Mutations in an antibody Fv against a Planctomycetia mobile element protein

The target is a mobile element protein from Planctomycetia, or possibly one domain of it. The site is largely helical and rich in basic side chains, with exposed aromatic residues and an acidic loop.

Target sequence: MTAAAFYKLVLALWGEEWRPELRKLLEAHGHSYSRQSVWNWKAGKSPVPDPVAFILEAERKRRKEVSQSPDSTHQPRKEAP

Starting Fv: VH: QVQLQQPGTDLVKPGASVKLSCKASGYKFTDYDMHWVKQRPGQGLEWIGNIDPYNGETNQNEKFKNKATLTVDKSSSTAYMHLSSLTSEDSAVYYCAIEKNDFLYWGQGTTLTVSS VL: DIVMTQSQKFMSTSVGDRVSVTCKASQNVGSFLAWYQQKPGQSPKALIYSASKRQSGVPDRFTGSGSGTDFTLTISDVQSEDLTEYFCEQRYDPEFTFGGGTKLEIK

Binder residues are marked HC (heavy chain) or LC (light chain) and numbered sequentially along each chain; unmarked residues belong to the target. At the start, the HC faces Tyr7, Glu16, Glu17, Arg19, Pro20, Arg23, Arg35 and Lys42, while the LC covers Gln36, Trp39, Lys42, Ala43 and Lys45. All structures and changes in binding are computed, and none is measured experimentally. Each design is built on and compared with the current lead, initially the starting Fv.

1. The first design changes HC threonine 30 to glycine, HC tyrosine 54 to arginine and HC glutamate 99 to glycine. The threonine's backbone hydrogen-bonds to Arg35, the tyrosine lies against Arg23, and the glutamate pairs with Arg19. Predicted affinity falls sharply. No reliable pose emerges; added flexibility and lost charge pairing may both contribute.

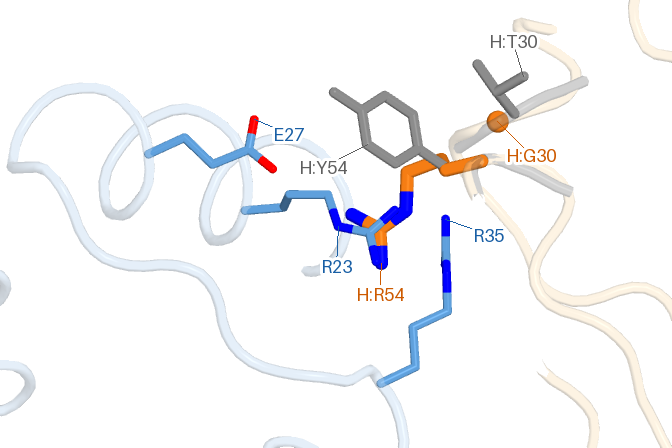
HC tyrosine 54 to arginine and HC threonine 30 to glycine, overlaid on the lead's pose near Arg23, Glu27 and Arg35, with old side chains gray, new ones orange and the target blue. Only one of the repeated predictions is pictured each time, with dashes for its possible hydrogen bonds; the discussion ignores those that don't recur across predictions.

2. HC aspartate 52, salt-bridged to Arg23 and Arg35, is mutated to arginine, and LC phenylalanine 96, against Trp39, to threonine. The calculation disfavors the pair. The binding mode is uncertain, but a positive charge between target arginines is a plausible liability.

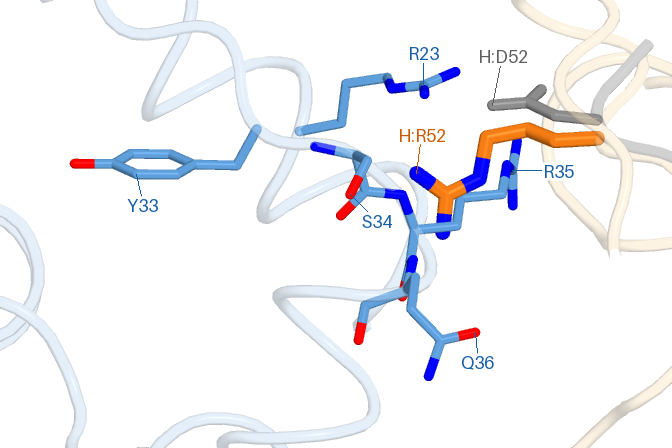
HC aspartate 52 to arginine, overlaid on the lead's pose near Arg23 and Arg35.

3. This design takes HC tyrosine 54 to lysine, LC glycine 30 to glutamine and LC aspartate 93 to asparagine. The tyrosine rests on Arg23, the glycine has no consistent partner, and the aspartate pairs with Lys45. Predicted affinity rises, making this the current lead. HC Lys54 reaches Glu27 for a salt bridge while still lying against the like-charged Arg23. LC Gln30 hydrogen-bonds to the Ala43 backbone, and LC Asn93 to Lys45. The added contacts at the edges of the site probably outweigh the repulsion.

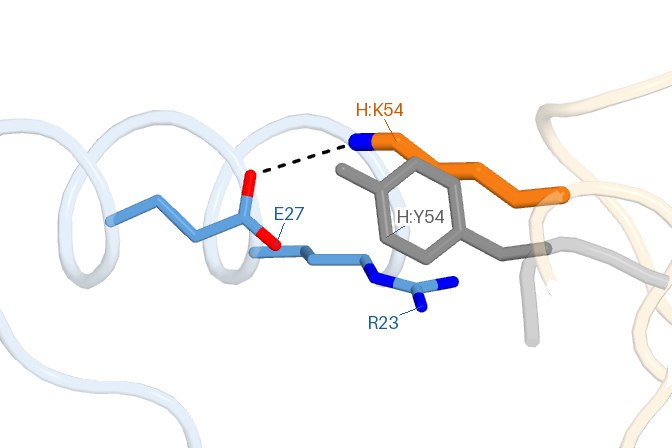
HC tyrosine 54 to lysine, with Arg23 and Glu27.

4. HC glutamate 57, which grazes Arg35, and HC glutamate 99, which touches Arg19 and Trp39, both change to tyrosine. HC aspartate 102, bonded to Tyr7, Arg19 and Lys42, changes to glutamine. The design is strongly disfavored by the calculation and cannot be placed reliably. Stripping so much negative charge from opposite a basic surface is a likely cause.

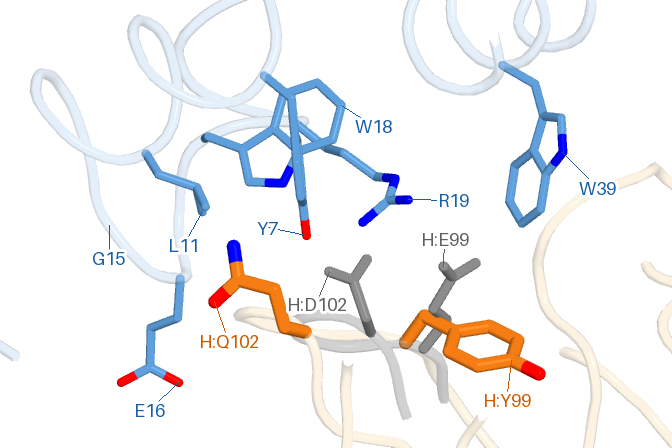
HC glutamate 99 to tyrosine and HC aspartate 102 to glutamine, overlaid on the lead's pose near Tyr7, Arg19 and Trp39.

5. The mutations are HC aspartate 33 to glutamate, HC aspartate 102 to tryptophan and LC arginine 91 to phenylalanine. The first residue pairs with Arg35, the second engages Tyr7, Arg19 and Lys42, and the third brushes Trp39. Predicted affinity falls. The pose is unresolved, though a bulky indole seems poorly suited to replacing a small charged group.

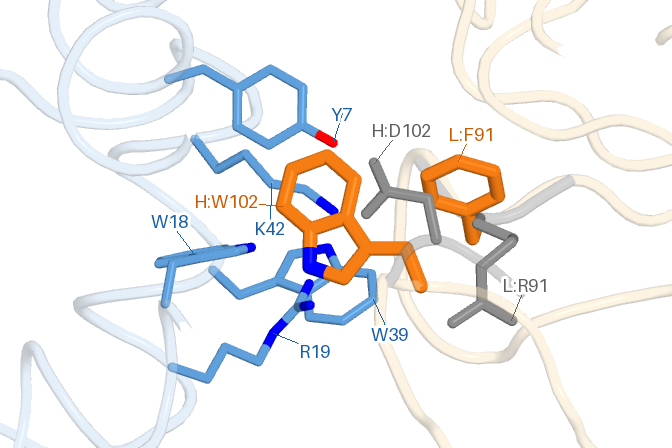
HC aspartate 102 to tryptophan and LC arginine 91 to phenylalanine, overlaid on the lead's pose near Tyr7, Trp39 and Lys42.

6. HC asparagine 55 goes to aspartate, HC lysine 100 to histidine and LC proline 94 to serine. They respectively skim Arg23, pair with Glu17 and rest on Trp39. A large fall in predicted affinity follows, with no dependable pose. Histidine, shorter and mostly neutral, probably cannot keep the salt bridge, and serine offers Trp39 less nonpolar surface.

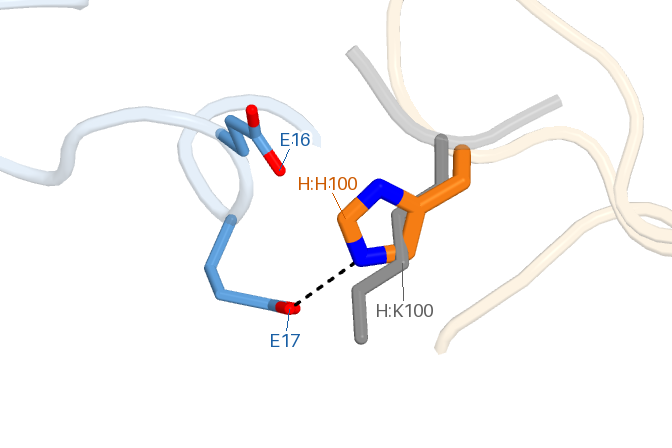
HC lysine 100 to histidine, with Glu16 and Glu17.

7. Here HC aspartate 31 changes to asparagine, HC asparagine 50 to threonine and LC tyrosine 92 to aspartate. The aspartate sits on Pro20 near Glu17, and the asparagine hydrogen-bonds to Arg35. The tyrosine covers Ala43 and Lys45, with backbone bonds to Trp39 and Lys45. The calculation disfavors this combination and leaves its placement uncertain. Threonine may be too short to reach Arg35.

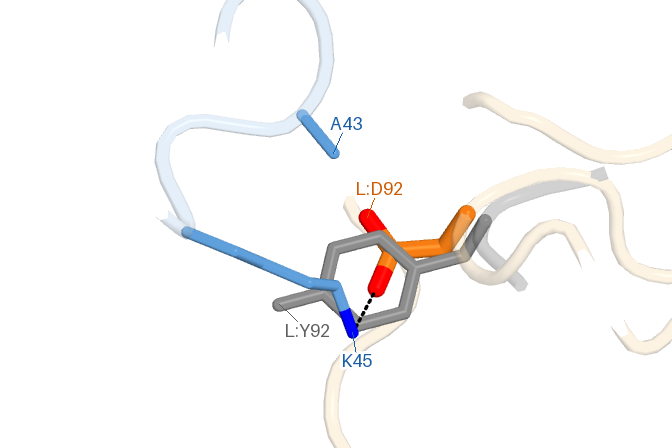
LC tyrosine 92 to aspartate, with Ala43 and Lys45.

8. HC aspartate 52 is mutated to glutamine, HC aspartate 102 to leucine and LC phenylalanine 32 to isoleucine. The first contacts Arg23 and Arg35, the second Tyr7, Arg19 and Lys42, and the ring lies over Lys42 and Ala43. Predicted affinity falls steeply. No clear pose remains, plausibly because neither neutral replacement for aspartate can form salt bridges.

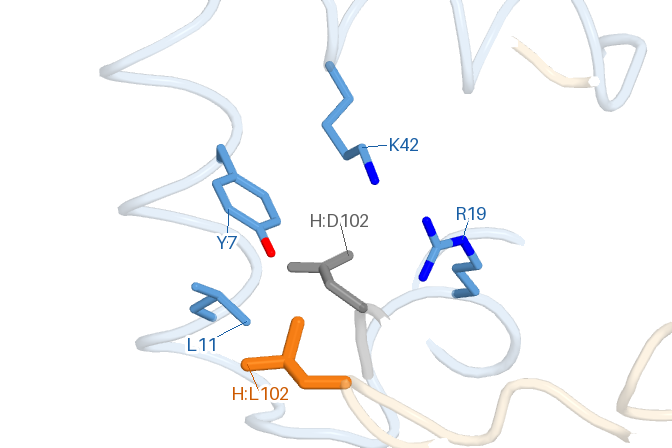
HC aspartate 102 to leucine, overlaid on the lead's pose near Tyr7, Arg19 and Lys42.

9. This design changes HC aspartate 102 to threonine, LC phenylalanine 32 to asparagine and LC tyrosine 92 to asparagine. The aspartate binds Tyr7, Arg19 and Lys42, while the rings cover Lys42, Ala43 and Lys45. It is heavily disfavored by the calculation. With the pose in doubt, lost charge and lost nonpolar packing are both possible explanations.

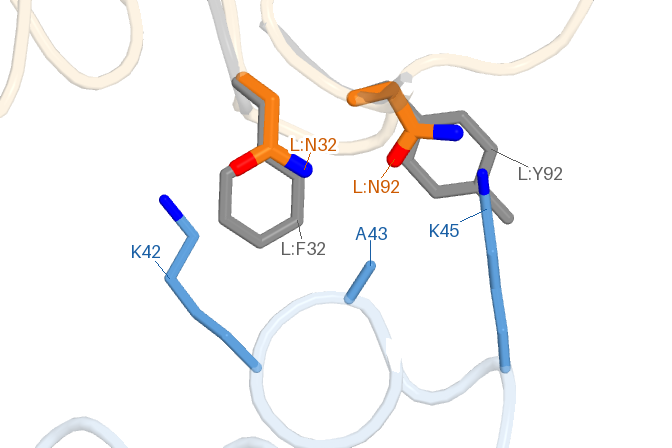
LC tyrosine 92 and LC phenylalanine 32 to asparagine, overlaid on the lead's pose near Lys42, Ala43 and Lys45.

10. HC tyrosine 32 goes to aspartate, LC tyrosine 92 to arginine and LC phenylalanine 96 to tyrosine. The HC ring touches Glu17 and Pro20, the LC tyrosine sits by Ala43 and Lys45, and the phenylalanine meets Trp39. Predicted affinity falls substantially. The complex is poorly defined, but the new aspartate and arginine would each approach a like charge, Glu17 and Lys45 respectively.

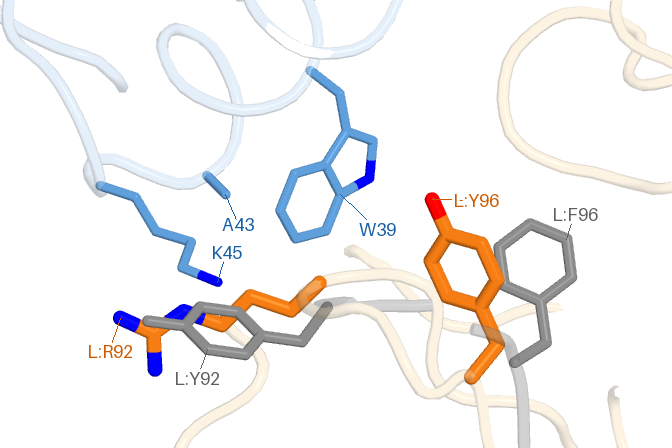
LC tyrosine 92 to arginine and LC phenylalanine 96 to tyrosine, with Trp39, Ala43 and Lys45.

11. HC asparagine 50, bonded to Arg35, changes to glutamine, as does LC phenylalanine 32, over Lys42 and Ala43. LC proline 94, on Trp39, changes to valine. The calculation disfavors the design. No trustworthy pose is available; the longer amide may misalign the Arg35 bond, and the ring's packing may be missed.

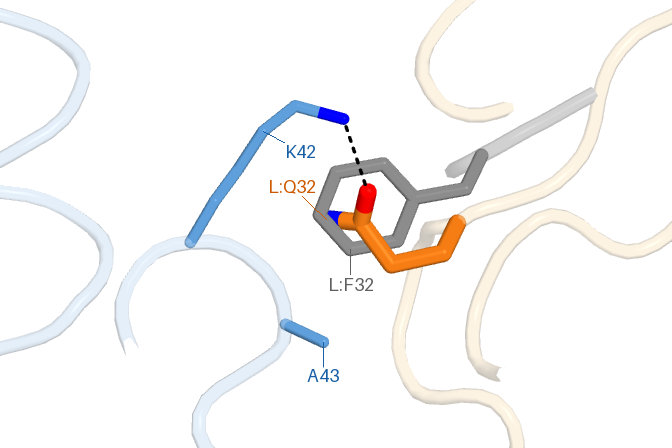
LC phenylalanine 32 to glutamine, with Lys42 and Ala43.

12. HC threonine 58, at the fringe of Arg35, and LC phenylalanine 32, against Lys42 and Ala43, are both mutated to aspartate. Predicted affinity falls sharply, and the pose is undetermined. Simply adding acids near basic residues seems not to make up for the ring.

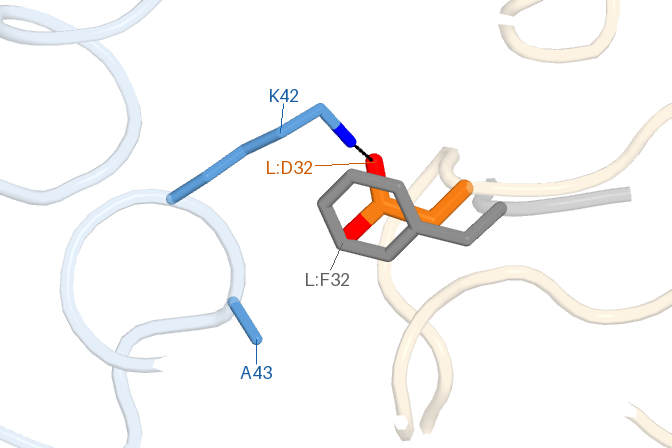
LC phenylalanine 32 to aspartate, with Lys42 and Ala43.

13. The mutations are HC asparagine 101 to serine, LC asparagine 93 back to aspartate and LC phenylalanine 96 to leucine. The HC residue touches Glu16 and bonds through its backbone to Arg19; the LC residues contact Lys45 and Trp39 respectively. The calculation strongly favors this design, which becomes the current lead. HC Ser101 hydrogen-bonds to the backbone of Glu16, Trp18 and Arg19, and HC Asp102 gains packing on Tyr7 and a bond to Trp18. Both new LC residues only brush Trp39, and LC Tyr92 loses its bond to Lys45. A closer fit of the small serine is the likeliest explanation, although it is not tested alone.

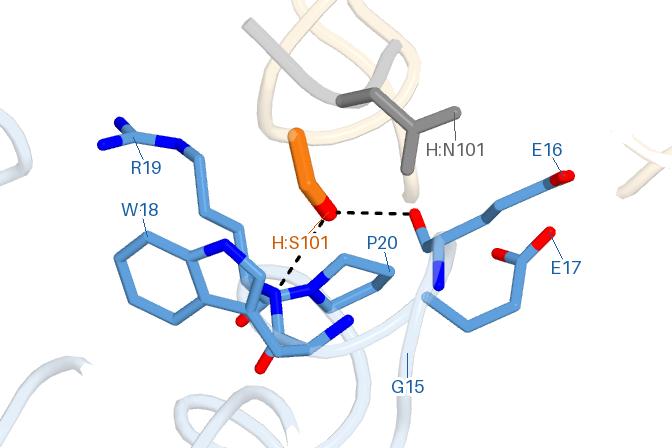
HC asparagine 101 to serine, with the target segment from Gly15 to Pro20.

14. HC glutamate 99, paired with Arg19, changes to aspartate. LC tyrosine 92, which rests on Ala43 and bonds through its backbone to Trp39, changes to isoleucine. Predicted affinity rises, and both mutations pass into the current lead. HC Asp99 merely grazes Trp39, and LC Ile92 makes slight contact with Trp39 and Ala43. HC Ser101 gains a backbone bond to Arg19, but several contacts disappear, including the HC Asp102 salt bridge to Lys42. These changes do not readily explain the gain.

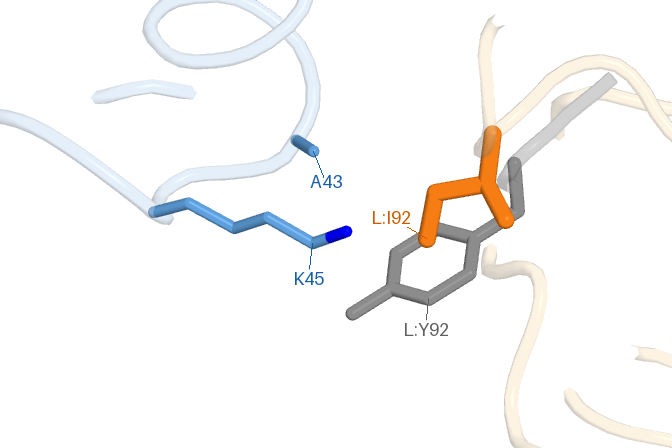
LC tyrosine 92 to isoleucine, with Ala43 and Lys45.

15. HC aspartate 52 goes to glycine, HC serine 101 to glutamate and LC phenylalanine 32 to aspartate. The aspartate contacts Arg23 and Arg35, the serine bonds to Glu16, Trp18 and Arg19, and the ring now lies on Tyr7 and Lys42. The design is strongly disfavored by the calculation. The Fv adopts a different pose, where LC Asp32 pairs with Arg19 and neither new HC residue has a stable partner. Glutamate probably cannot fit the serine's niche beside the acidic loop.

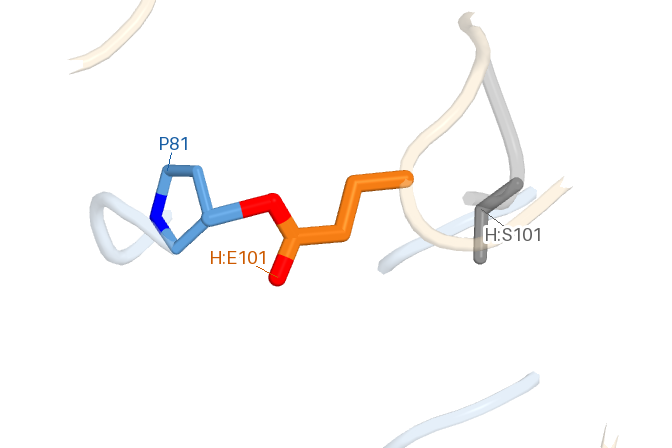
HC serine 101 to glutamate, with the previous binder overlaid on the new pose near Pro81.

16. HC lysine 54 is mutated to proline, LC serine 50 to phenylalanine and LC proline 94 to leucine. The lysine touches Arg23 and pairs with Glu27, the serine hydrogen-bonds to Tyr7, and the proline lies against Gln36 and Trp39. Predicted affinity falls. HC Pro54 loses Glu27, LC Phe50 trades the Tyr7 bond for packing, and LC Leu94 additionally reaches Arg35. Salt bridges appear at Arg19 and Lys45, but HC Ser101 loses bonds to Trp18 and Arg19. The lost polar contacts apparently matter more than those gained.

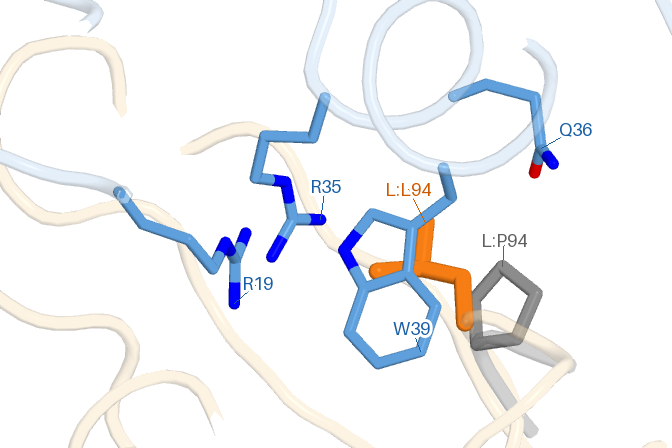
LC proline 94 to leucine, with Arg35, Gln36 and Trp39.

Design 14 is the best overall, with a confidently modelled interface and much higher predicted affinity than the start. It carries HC Lys54, HC Asp99, HC Ser101, LC Gln30, LC Ile92 and LC Leu96.

Final Fv: VH: QVQLQQPGTDLVKPGASVKLSCKASGYKFTDYDMHWVKQRPGQGLEWIGNIDPKNGETNQNEKFKNKATLTVDKSSSTAYMHLSSLTSEDSAVYYCAIDKSDFLYWGQGTTLTVSS VL: DIVMTQSQKFMSTSVGDRVSVTCKASQNVQSFLAWYQQKPGQSPKALIYSASKRQSGVPDRFTGSGSGTDFTLTISDVQSEDLTEYFCEQRIDPELTFGGGTKLEIK

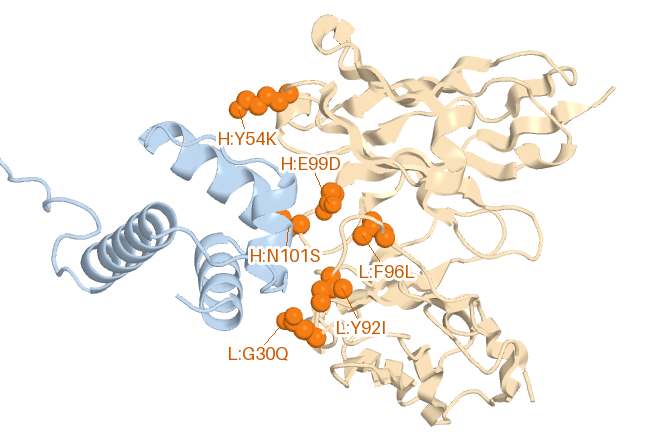
The final complex, with the target pale blue, the binder pale orange and side chains that differ from the start as orange spheres.

Because mutations are always combined, preferences at single positions remain inferences. The predictions favor short acids at HC 33 and HC 52 facing Arg35 and Arg23, supported by HC Asn50, and an aspartate at HC 102 bonding to Tyr7 and Trp18. They favor lysines at HC 54 and HC 100 to reach Glu27 and Glu17, and a small hydroxyl at HC 101 for the backbone from Glu16 to Arg19. Packing comes from HC Tyr32 on Pro20, LC Phe32 on Tyr7 and Lys42, and LC Arg91 and LC Pro94 on Trp39. LC 92 and LC 96 accept aliphatic side chains. The calculation disfavors every design that replaces HC Asp52, HC Asp102, LC Phe32 or LC Pro94, or makes LC 92 small and polar or charged, so these changes are best avoided.